# Editing an antibody Fv against a cupin domain-containing protein

Target, a cupin domain-containing protein from a Deltaproteobacteria bacterium: MQFCRIYTGGDGKSYFEELDQREGSKFFLTSLAVKALIFKNDMNREDLHRWHTAPRRQWCITLSGSVEIGVGDGTVRTFGPGDVFLAEDVTGQGHTAKPKNWIRAFGHLE

Starting Fv, numbered sequentially along each chain: VH: EVQLVESGGGLVQPGGSLRLSCAASEFTIRGDEMSWVRQAPGKGLEWVSVIKSDDSTYYADSVKGRFTISRDNSKNTLYLQMNSLRAEDTGVYYCARYHGDLLKYWGQGTLVTVSS VL: DIQMTQSPSSLSASVGDRVTITCQASQDVSIFLNWYQQKPGKAPKLLIFDIDTLQTGVPSRFSASGSGTDFTFTISSLQPEDIATYYCHQNLNEVQTFGQGTRLEIK

Modelled complex:
Amino acid sequence: MQFCRIYTGGDGKSYFEELDQREGSKFFLTSLAVKALIFKNDMNREDLHRWHTAPRRQWCITLSGSVEIGVGDGTVRTFGPGDVFLAEDVTGQGHTAKPKNWIRAFGHLE
Amino acid sequence: EVQLVESGGGLVQPGGSLRLSCAASEFTIRGDEMSWVRQAPGKGLEWVSVIKSDDSTYYADSVKGRFTISRDNSKNTLYLQMNSLRAEDTGVYYCARYHGDLLKYWGQGTLVTVSS
Amino acid sequence: DIQMTQSPSSLSASVGDRVTITCQASQDVSIFLNWYQQKPGKAPKLLIFDIDTLQTGVPSRFSASGSGTDFTFTISSLQPEDIATYYCHQNLNEVQTFGQGTRLEIK
């Protein structure tokens, strides 16, 4: 299972960072507060292919299909069903997203 | 940065028609979500319409059936076609661009006056 | 369309005062409640979104709270540059609405 965050580095570019998914770590067996849980079925979102920041800090869980996320160092990762990322790159260059039949859940933070 | 420039405002008689334009620069309008928001002189903001990334459109009840939002991707321009204009349609019309589901980027507005 | 009712319609306060503006939605808007500032002659500016999250660069004297249909916007210590009209806004569904606005002036 992919379990990472996307954040803005000091150079204004987005990067991936691995989150600890071991049992007992701060993200596992610990409750996580969210303002809302939102399901989205994004089809043909051409605007996501362009560089954009996260509009807010949010968890994203892929339920079906996939999304390809590109970040500032040229790294590209594909998130499929069960993969999780925390989008925290609310400033800077942002990331690219290329969905393929992507159904996802968002957990909005503060 | 992102720039939105409205044009096409002016004086028009009640019952007349007018088409507003919003030229976008520094980004491509194709696939974007964008809205028109208006403000009568000395009054508050009134959301008018949105065009979604899939080109579906939605309107405030006050303009439904009279106004049509559209875009021309080849000209990178958003439009508002206003028909059957009324005095209460008088105001400054802003185009605005969403970031996610939030209206963040606004133009300077164009004045529409509906008067005999 | 969801109606948004702000109170008061206008307000005068002194520099340093706590200012409170309320907004009531005609139905539950979940977390989809935002606050905008508009200075005379300018386009609106997003201040607060998702009920209580400050937009980047917004001073910490601004805050907001609420849930469901009842929402509150607060300036903890009014500054001269805060003279503006403030609007609540709902974006629950595709059709959006603003409150009628609250004009804030310095005494």

All structures and binding changes here are computed predictions, not measurements.

## 1. VH Arg30→Ser/Asp32→Ala

VH Arg30→Ser/Asp32→Ala is expected to improve binding. In the starting CDR-H1, Arg30 forms a salt bridge with target Glu46, while Asp32 pairs with target Arg50 but sits near the like-charged Asp47. Ser30 holds Glu46 through a hydrogen bond instead and bonds backbone to backbone with Asp47, against which Ala32 now rests.

Nearby, VH Gly31 gains a backbone hydrogen bond to target Arg45 and VH Glu33 a salt bridge to target Lys40, while VH Thr28 and Ser53 lose hydrogen bonds. Smaller, neutral side chains probably suit this acidic patch, though neither edit can be credited alone. This mutant becomes the parent.

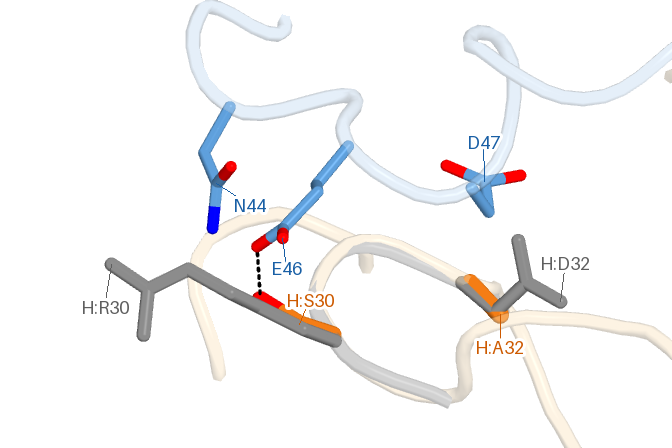
VH Arg30→Ser/Asp32→Ala by target Asn44, Glu46 and Asp47, with the old binder laid onto the new pose, old side chains gray, new ones orange and target residues blue. These views use one predicted model apiece and draw its polar contacts as dashes; the text counts only contacts that most of the models share.

## 2. VH Ser53→Asp

The predicted bottom line on VH Ser53→Asp is essentially unaffected binding. In CDR-H2, Ser53 only grazes target Asp42, Asn44 and Arg45. Aspartate lies against Arg45 but also brings its charge near Asp42, so gain and penalty may cancel. The parent keeps serine.

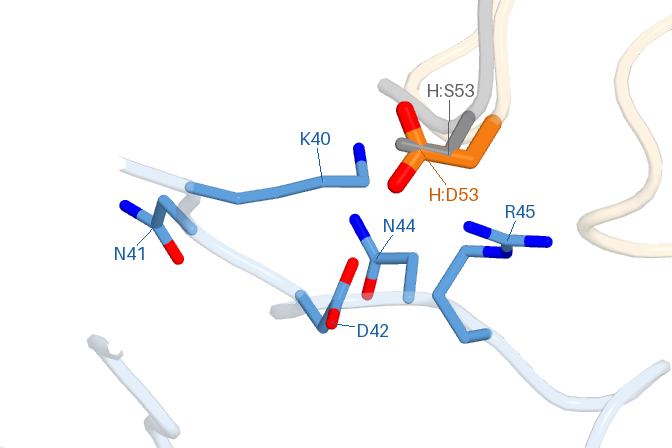
VH Ser53→Asp with target Lys40, Asp42, Asn44 and Arg45.

## 3. VH Gly100→Leu

In this binder, VH Gly100→Leu sharply reduces predicted binding. Gly100, in CDR-H3, just brushes target Pro55, and the leucine mutant cannot be placed reliably on the target. The loop may lack room for a side chain, or need a backbone shape that glycine allows. The edit is dropped.

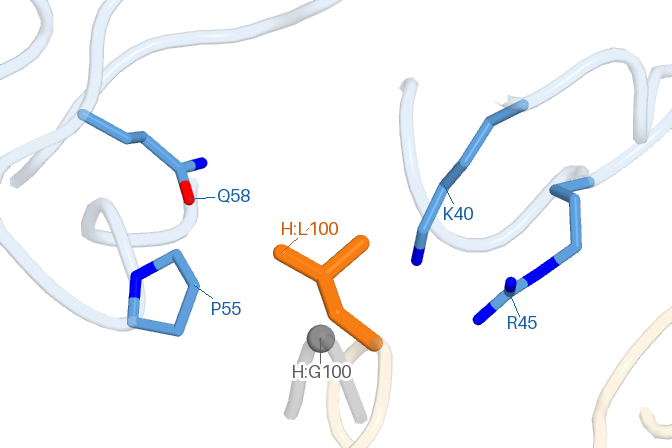
VH Gly100→Leu with target Lys40, Arg45, Pro55 and Gln58.

## 4. VH Thr28→Ser/Gly31→Asn

VH Thr28→Ser/Gly31→Asn is expected to weaken binding. In the parent's CDR-H1, Thr28 leans on target Glu46 and the Gly31 backbone hydrogen-bonds to target Arg45. The mutant's pose is uncertain, and either the missing threonine methyl or the loss of glycine's flexibility could be responsible. Neither edit is kept.

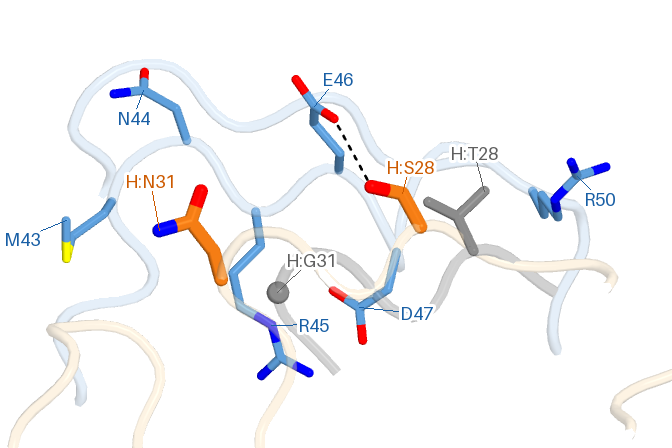
VH Thr28→Ser/Gly31→Asn beside target Arg45, Glu46, Asp47 and Arg50.

## 5. VH Gly100→Asn

For VH Gly100→Asn, the prediction comes down to much poorer binding. Glycine's light contact with target Pro55 gives way to a complex with no dependable pose. Since polar asparagine and hydrophobic leucine both fare badly, size or backbone geometry is a likelier cause than polarity. Glycine stays.

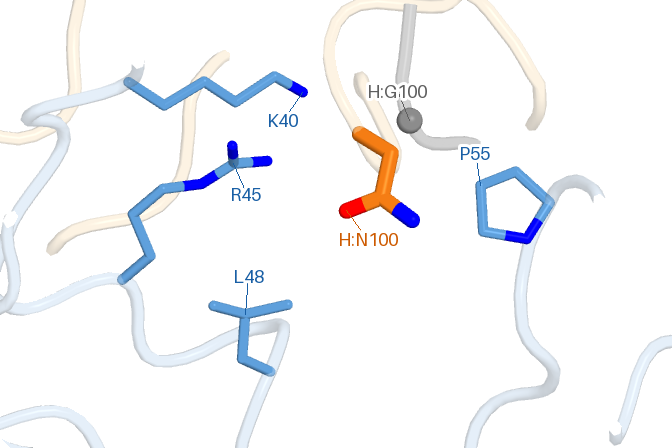
VH Gly100→Asn with target Lys40, Arg45, Leu48 and Pro55.

## 6. VH Asp101→Tyr/VL Phe32→Ser

Here, VH Asp101→Tyr/VL Phe32→Ser greatly reduces modelled binding. Asp101 in CDR-H3 forms a salt bridge with target Arg56, and Phe32 in CDR-L1 covers target Ile38. The edits remove both the charge and the hydrophobic ring behind those contacts. No trustworthy pose results, and either loss could be the cause. The parent stands.

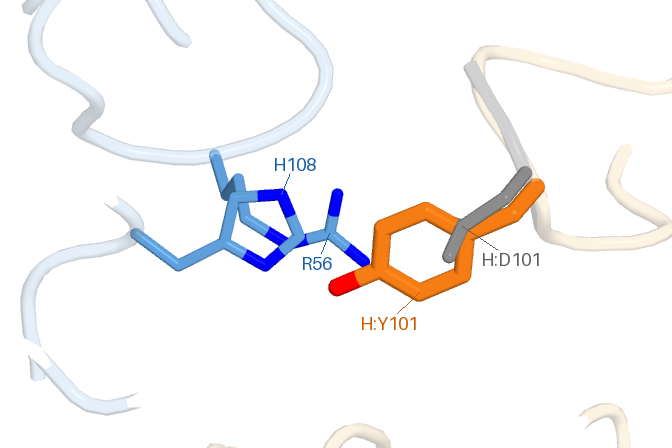
VH Asp101→Tyr near target Arg56 and His108, with the mutant laid onto the parent's pose.

## 7. VH Ala32→Asp/VL Ser30→Thr

VH Ala32→Asp/VL Ser30→Thr is expected to weaken binding severely. VH Ala32 sits against target Asp47, whereas VL Ser30 in CDR-L1 has no consistent partner. Returning a carboxylate to the neighborhood of Asp47 is the natural suspect, but the mutant's placement is unresolved and the VL edit cannot be cleared. Both are discarded.

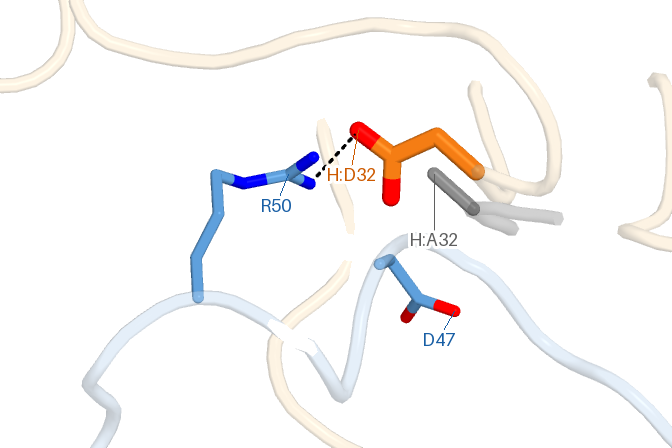
VH Ala32→Asp with target Asp47 and Arg50.

## 8. VL Asp52→Val

The computed bottom line on VL Asp52→Val is little change in binding. Asp52 in CDR-L2 forms a salt bridge with target Lys35, which valine hardly reaches. The hydrogen bonds from VL Asp50 and Thr53 to that lysine also disappear. This polar network may contribute little overall, perhaps because water serves the lysine nearly as well. The parent retains aspartate.

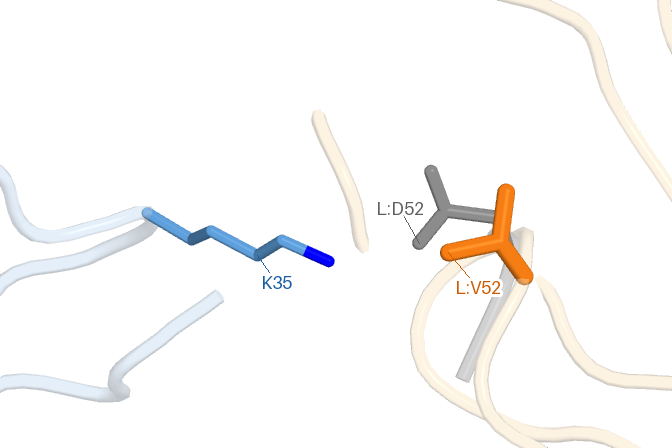
VL Asp52→Val beside target Lys35.

## 9. VH Leu102→Phe/VL Phe32→Leu

In this Fv, VH Leu102→Phe/VL Phe32→Leu cuts predicted binding steeply. Leu102 in CDR-H3 lies against target Arg56, and VL Phe32 against target Ile38. Both positions stay hydrophobic, yet the mutant finds no convincing pose, suggesting that shape matters at one or both. Neither edit carries forward.

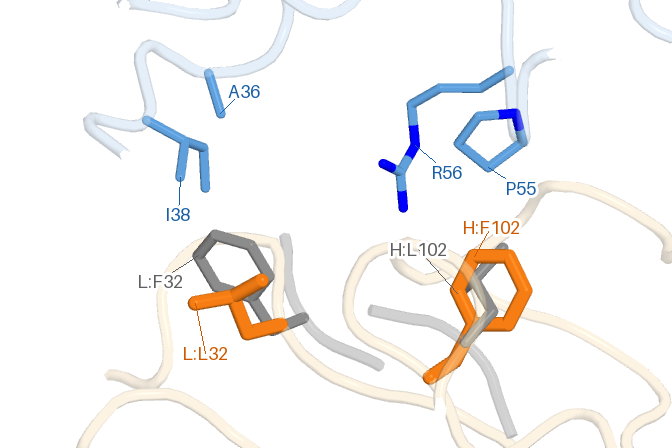
VH Leu102→Phe/VL Phe32→Leu with target Ala36, Ile38, Pro55 and Arg56.

## 10. VL Ile31→Val

VL Ile31→Val is expected to strengthen binding. Ile31 in CDR-L1 contacts Lys35 and Ala36 on a target strand, while valine, one carbon smaller, keeps only Lys35. Elsewhere, VL Thr56 comes to rest on target Thr91. The trim may let VL settle differently, since the local contacts alone do not explain the gain. This mutant is the new parent.

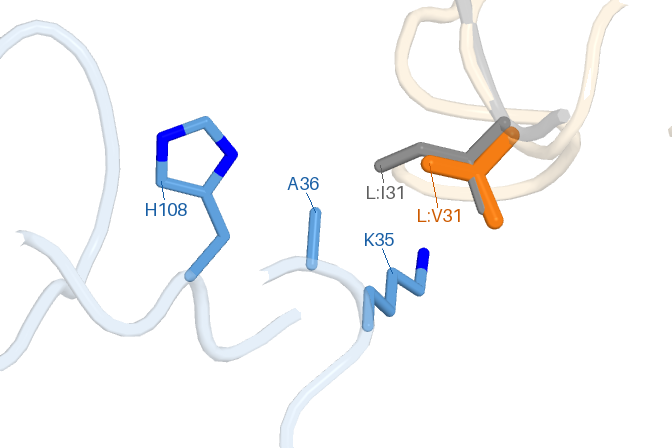
VL Ile31→Val with target Lys35, Ala36 and His108.

## 11. VL Thr56→Tyr

For VL Thr56→Tyr, the predicted upshot is about the same binding. This CDR-L2 position meets Thr91 in a target loop with either side chain, so the ring seems to fit without adding much. The parent is unchanged.

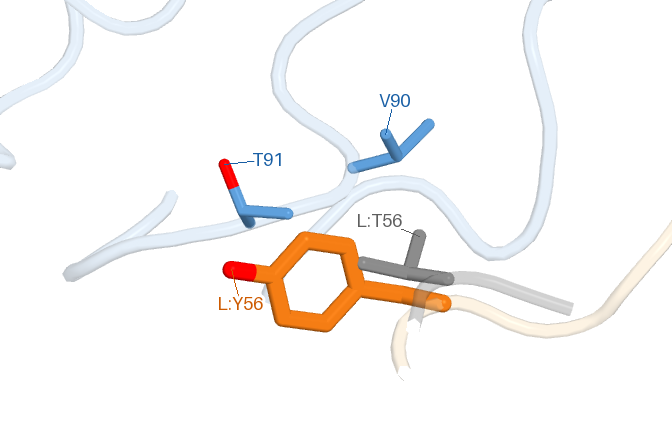
VL Thr56→Tyr beside target Val90 and Thr91.

## 12. VH Tyr98→Ile/VL Thr56→Tyr

In this binder, VH Tyr98→Ile/VL Thr56→Tyr boosts predicted binding. VL Tyr56 keeps the contact with target Thr91, and neither residue at VH position 98 touches the target steadily. The rest of CDR-H3 changes, however: Gly100 gains a backbone hydrogen bond to target Arg56, Asp101 switches its salt bridge from Arg56 to target Lys40, and His99 loses its packing against target Thr53.

Because the VL edit alone is neutral, VH Ile98 probably matters by reshaping the loop indirectly, either by itself or together with VL Tyr56. Both edits pass into the parent.

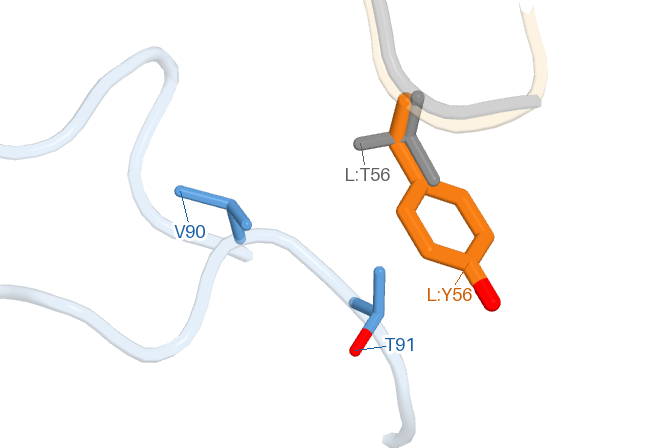
VL Thr56→Tyr in the double mutant, with target Val90 and Thr91.

## 13. VH Ser30→Asp/Asp101→Pro

VH Ser30→Asp/Asp101→Pro is expected to weaken binding greatly. In the parent, Ser30 hydrogen-bonds to target Glu46 and Asp47, and Asp101 pairs with target Lys40. The mutant has no reliable pose to inspect, but aspartate could repel the acidic pair, while proline removes a charge and constrains CDR-H3. Both edits are dropped.

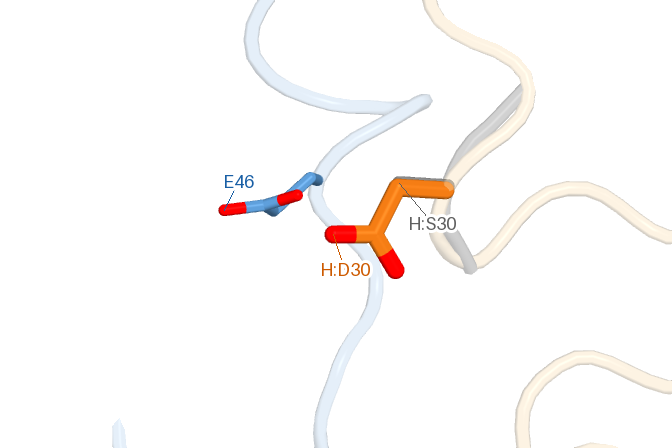
VH Ser30→Asp beside target Glu46, with the mutant laid onto the parent's pose.

## 14. VH Gly31→Ala/Ser53→Thr

The modelled bottom line on VH Gly31→Ala/Ser53→Thr is far poorer binding. Gly31 bonds through its backbone to target Arg45, and Ser53 skims target Asp42 and Arg45. Each edit adds only a methyl group, yet the binding mode becomes uncertain. Position 53 tolerates aspartate in an earlier parent, which points tentatively to Gly31, although branched threonine could behave differently. The parent stays.

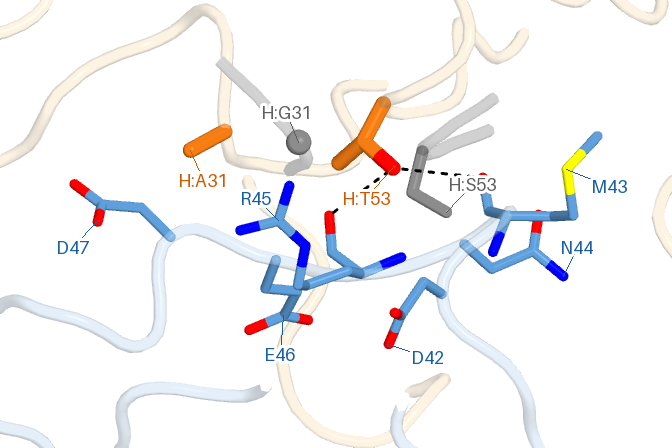
VH Gly31→Ala/Ser53→Thr along target residues Asp42 to Asp47.

## 15. VH Gly31→Asp/VL Phe49→Leu

Here, VH Gly31→Asp/VL Phe49→Leu strongly reduces predicted binding. VH Asp31 keeps the backbone bond to target Arg45, presses against Asn44 and Arg45, and hydrogen-bonds to the backbone of target Glu46. But its charge lies near Glu46, and VH Ser30 loses both its packing there and its backbone bond to target Asp47. In the VL framework, Leu49 touches target Arg56 as phenylalanine does.

Repulsion and a disturbed CDR-H1 plausibly outweigh the added contacts, though losing the aromatic ring may also cost something. Neither edit is kept.

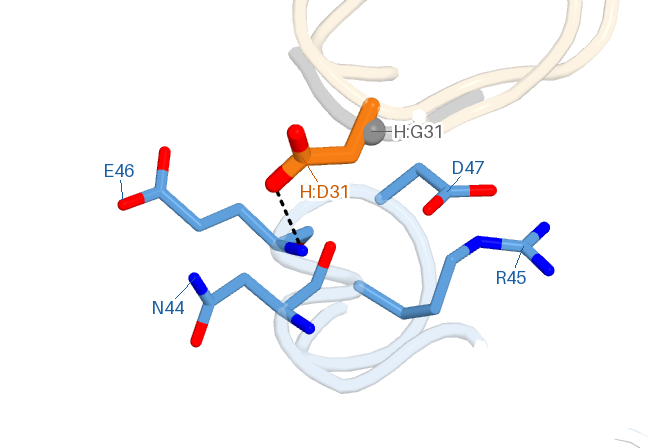
VH Gly31→Asp with target Asn44, Arg45, Glu46 and Asp47.

## The final design and what the target wants

The best design overall is mutant 12: VH: EVQLVESGGGLVQPGGSLRLSCAASEFTISGAEMSWVRQAPGKGLEWVSVIKSDDSTYYADSVKGRFTISRDNSKNTLYLQMNSLRAEDTGVYYCARIHGDLLKYWGQGTLVTVSS VL: DIQMTQSPSSLSASVGDRVTITCQASQDVSVFLNWYQQKPGKAPKLLIFDIDTLQYGVPSRFSASGSGTDFTFTISSLQPEDIATYYCHQNLNEVQTFGQGTRLEIK

It carries VH Arg30→Ser/Asp32→Ala/Tyr98→Ile and VL Ile31→Val/Thr56→Tyr. It is predicted to bind far better than the starting Fv, with moderate confidence in the modelled interface.

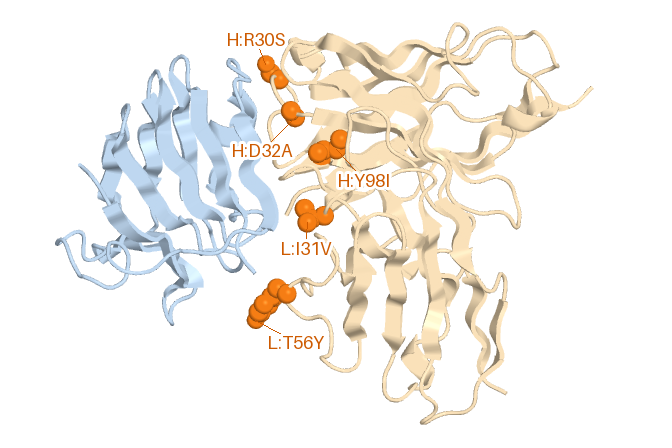
The whole final complex, with the target pale blue, the binder pale orange and side chains that differ from the start as orange spheres.

Against target Arg45, Glu46 and Asp47, the predictions favor a small, neutral stretch of CDR-H1: a hydrogen-bonding serine at VH 30, glycine at 31 and alanine at 32. Every mutant that introduces aspartate here fares much worse, though each carries a second edit.

In CDR-H3, the clearest preference is for glycine at VH 100, near target Pro55 and Arg56, where leucine and asparagine should both be avoided. The favored loop also has His99 against target His52 and Pro55, an acidic residue at 101 within reach of target Lys40, and isoleucine at 98, away from direct contact.

On VL, the predictions favor valine over isoleucine at 31, beside target Lys35. Paired edits suggest, less firmly, keeping aromatic VL Phe32 on target Ile38 and VL Phe49 on target Arg56, along with leucine at VH 102. VH 53, VL 52 and VL 56 each tolerate a quite different side chain. Overall, preserving loop fit and keeping added negative charge away from target Glu46 and Asp47 appear to matter more than adding contacts.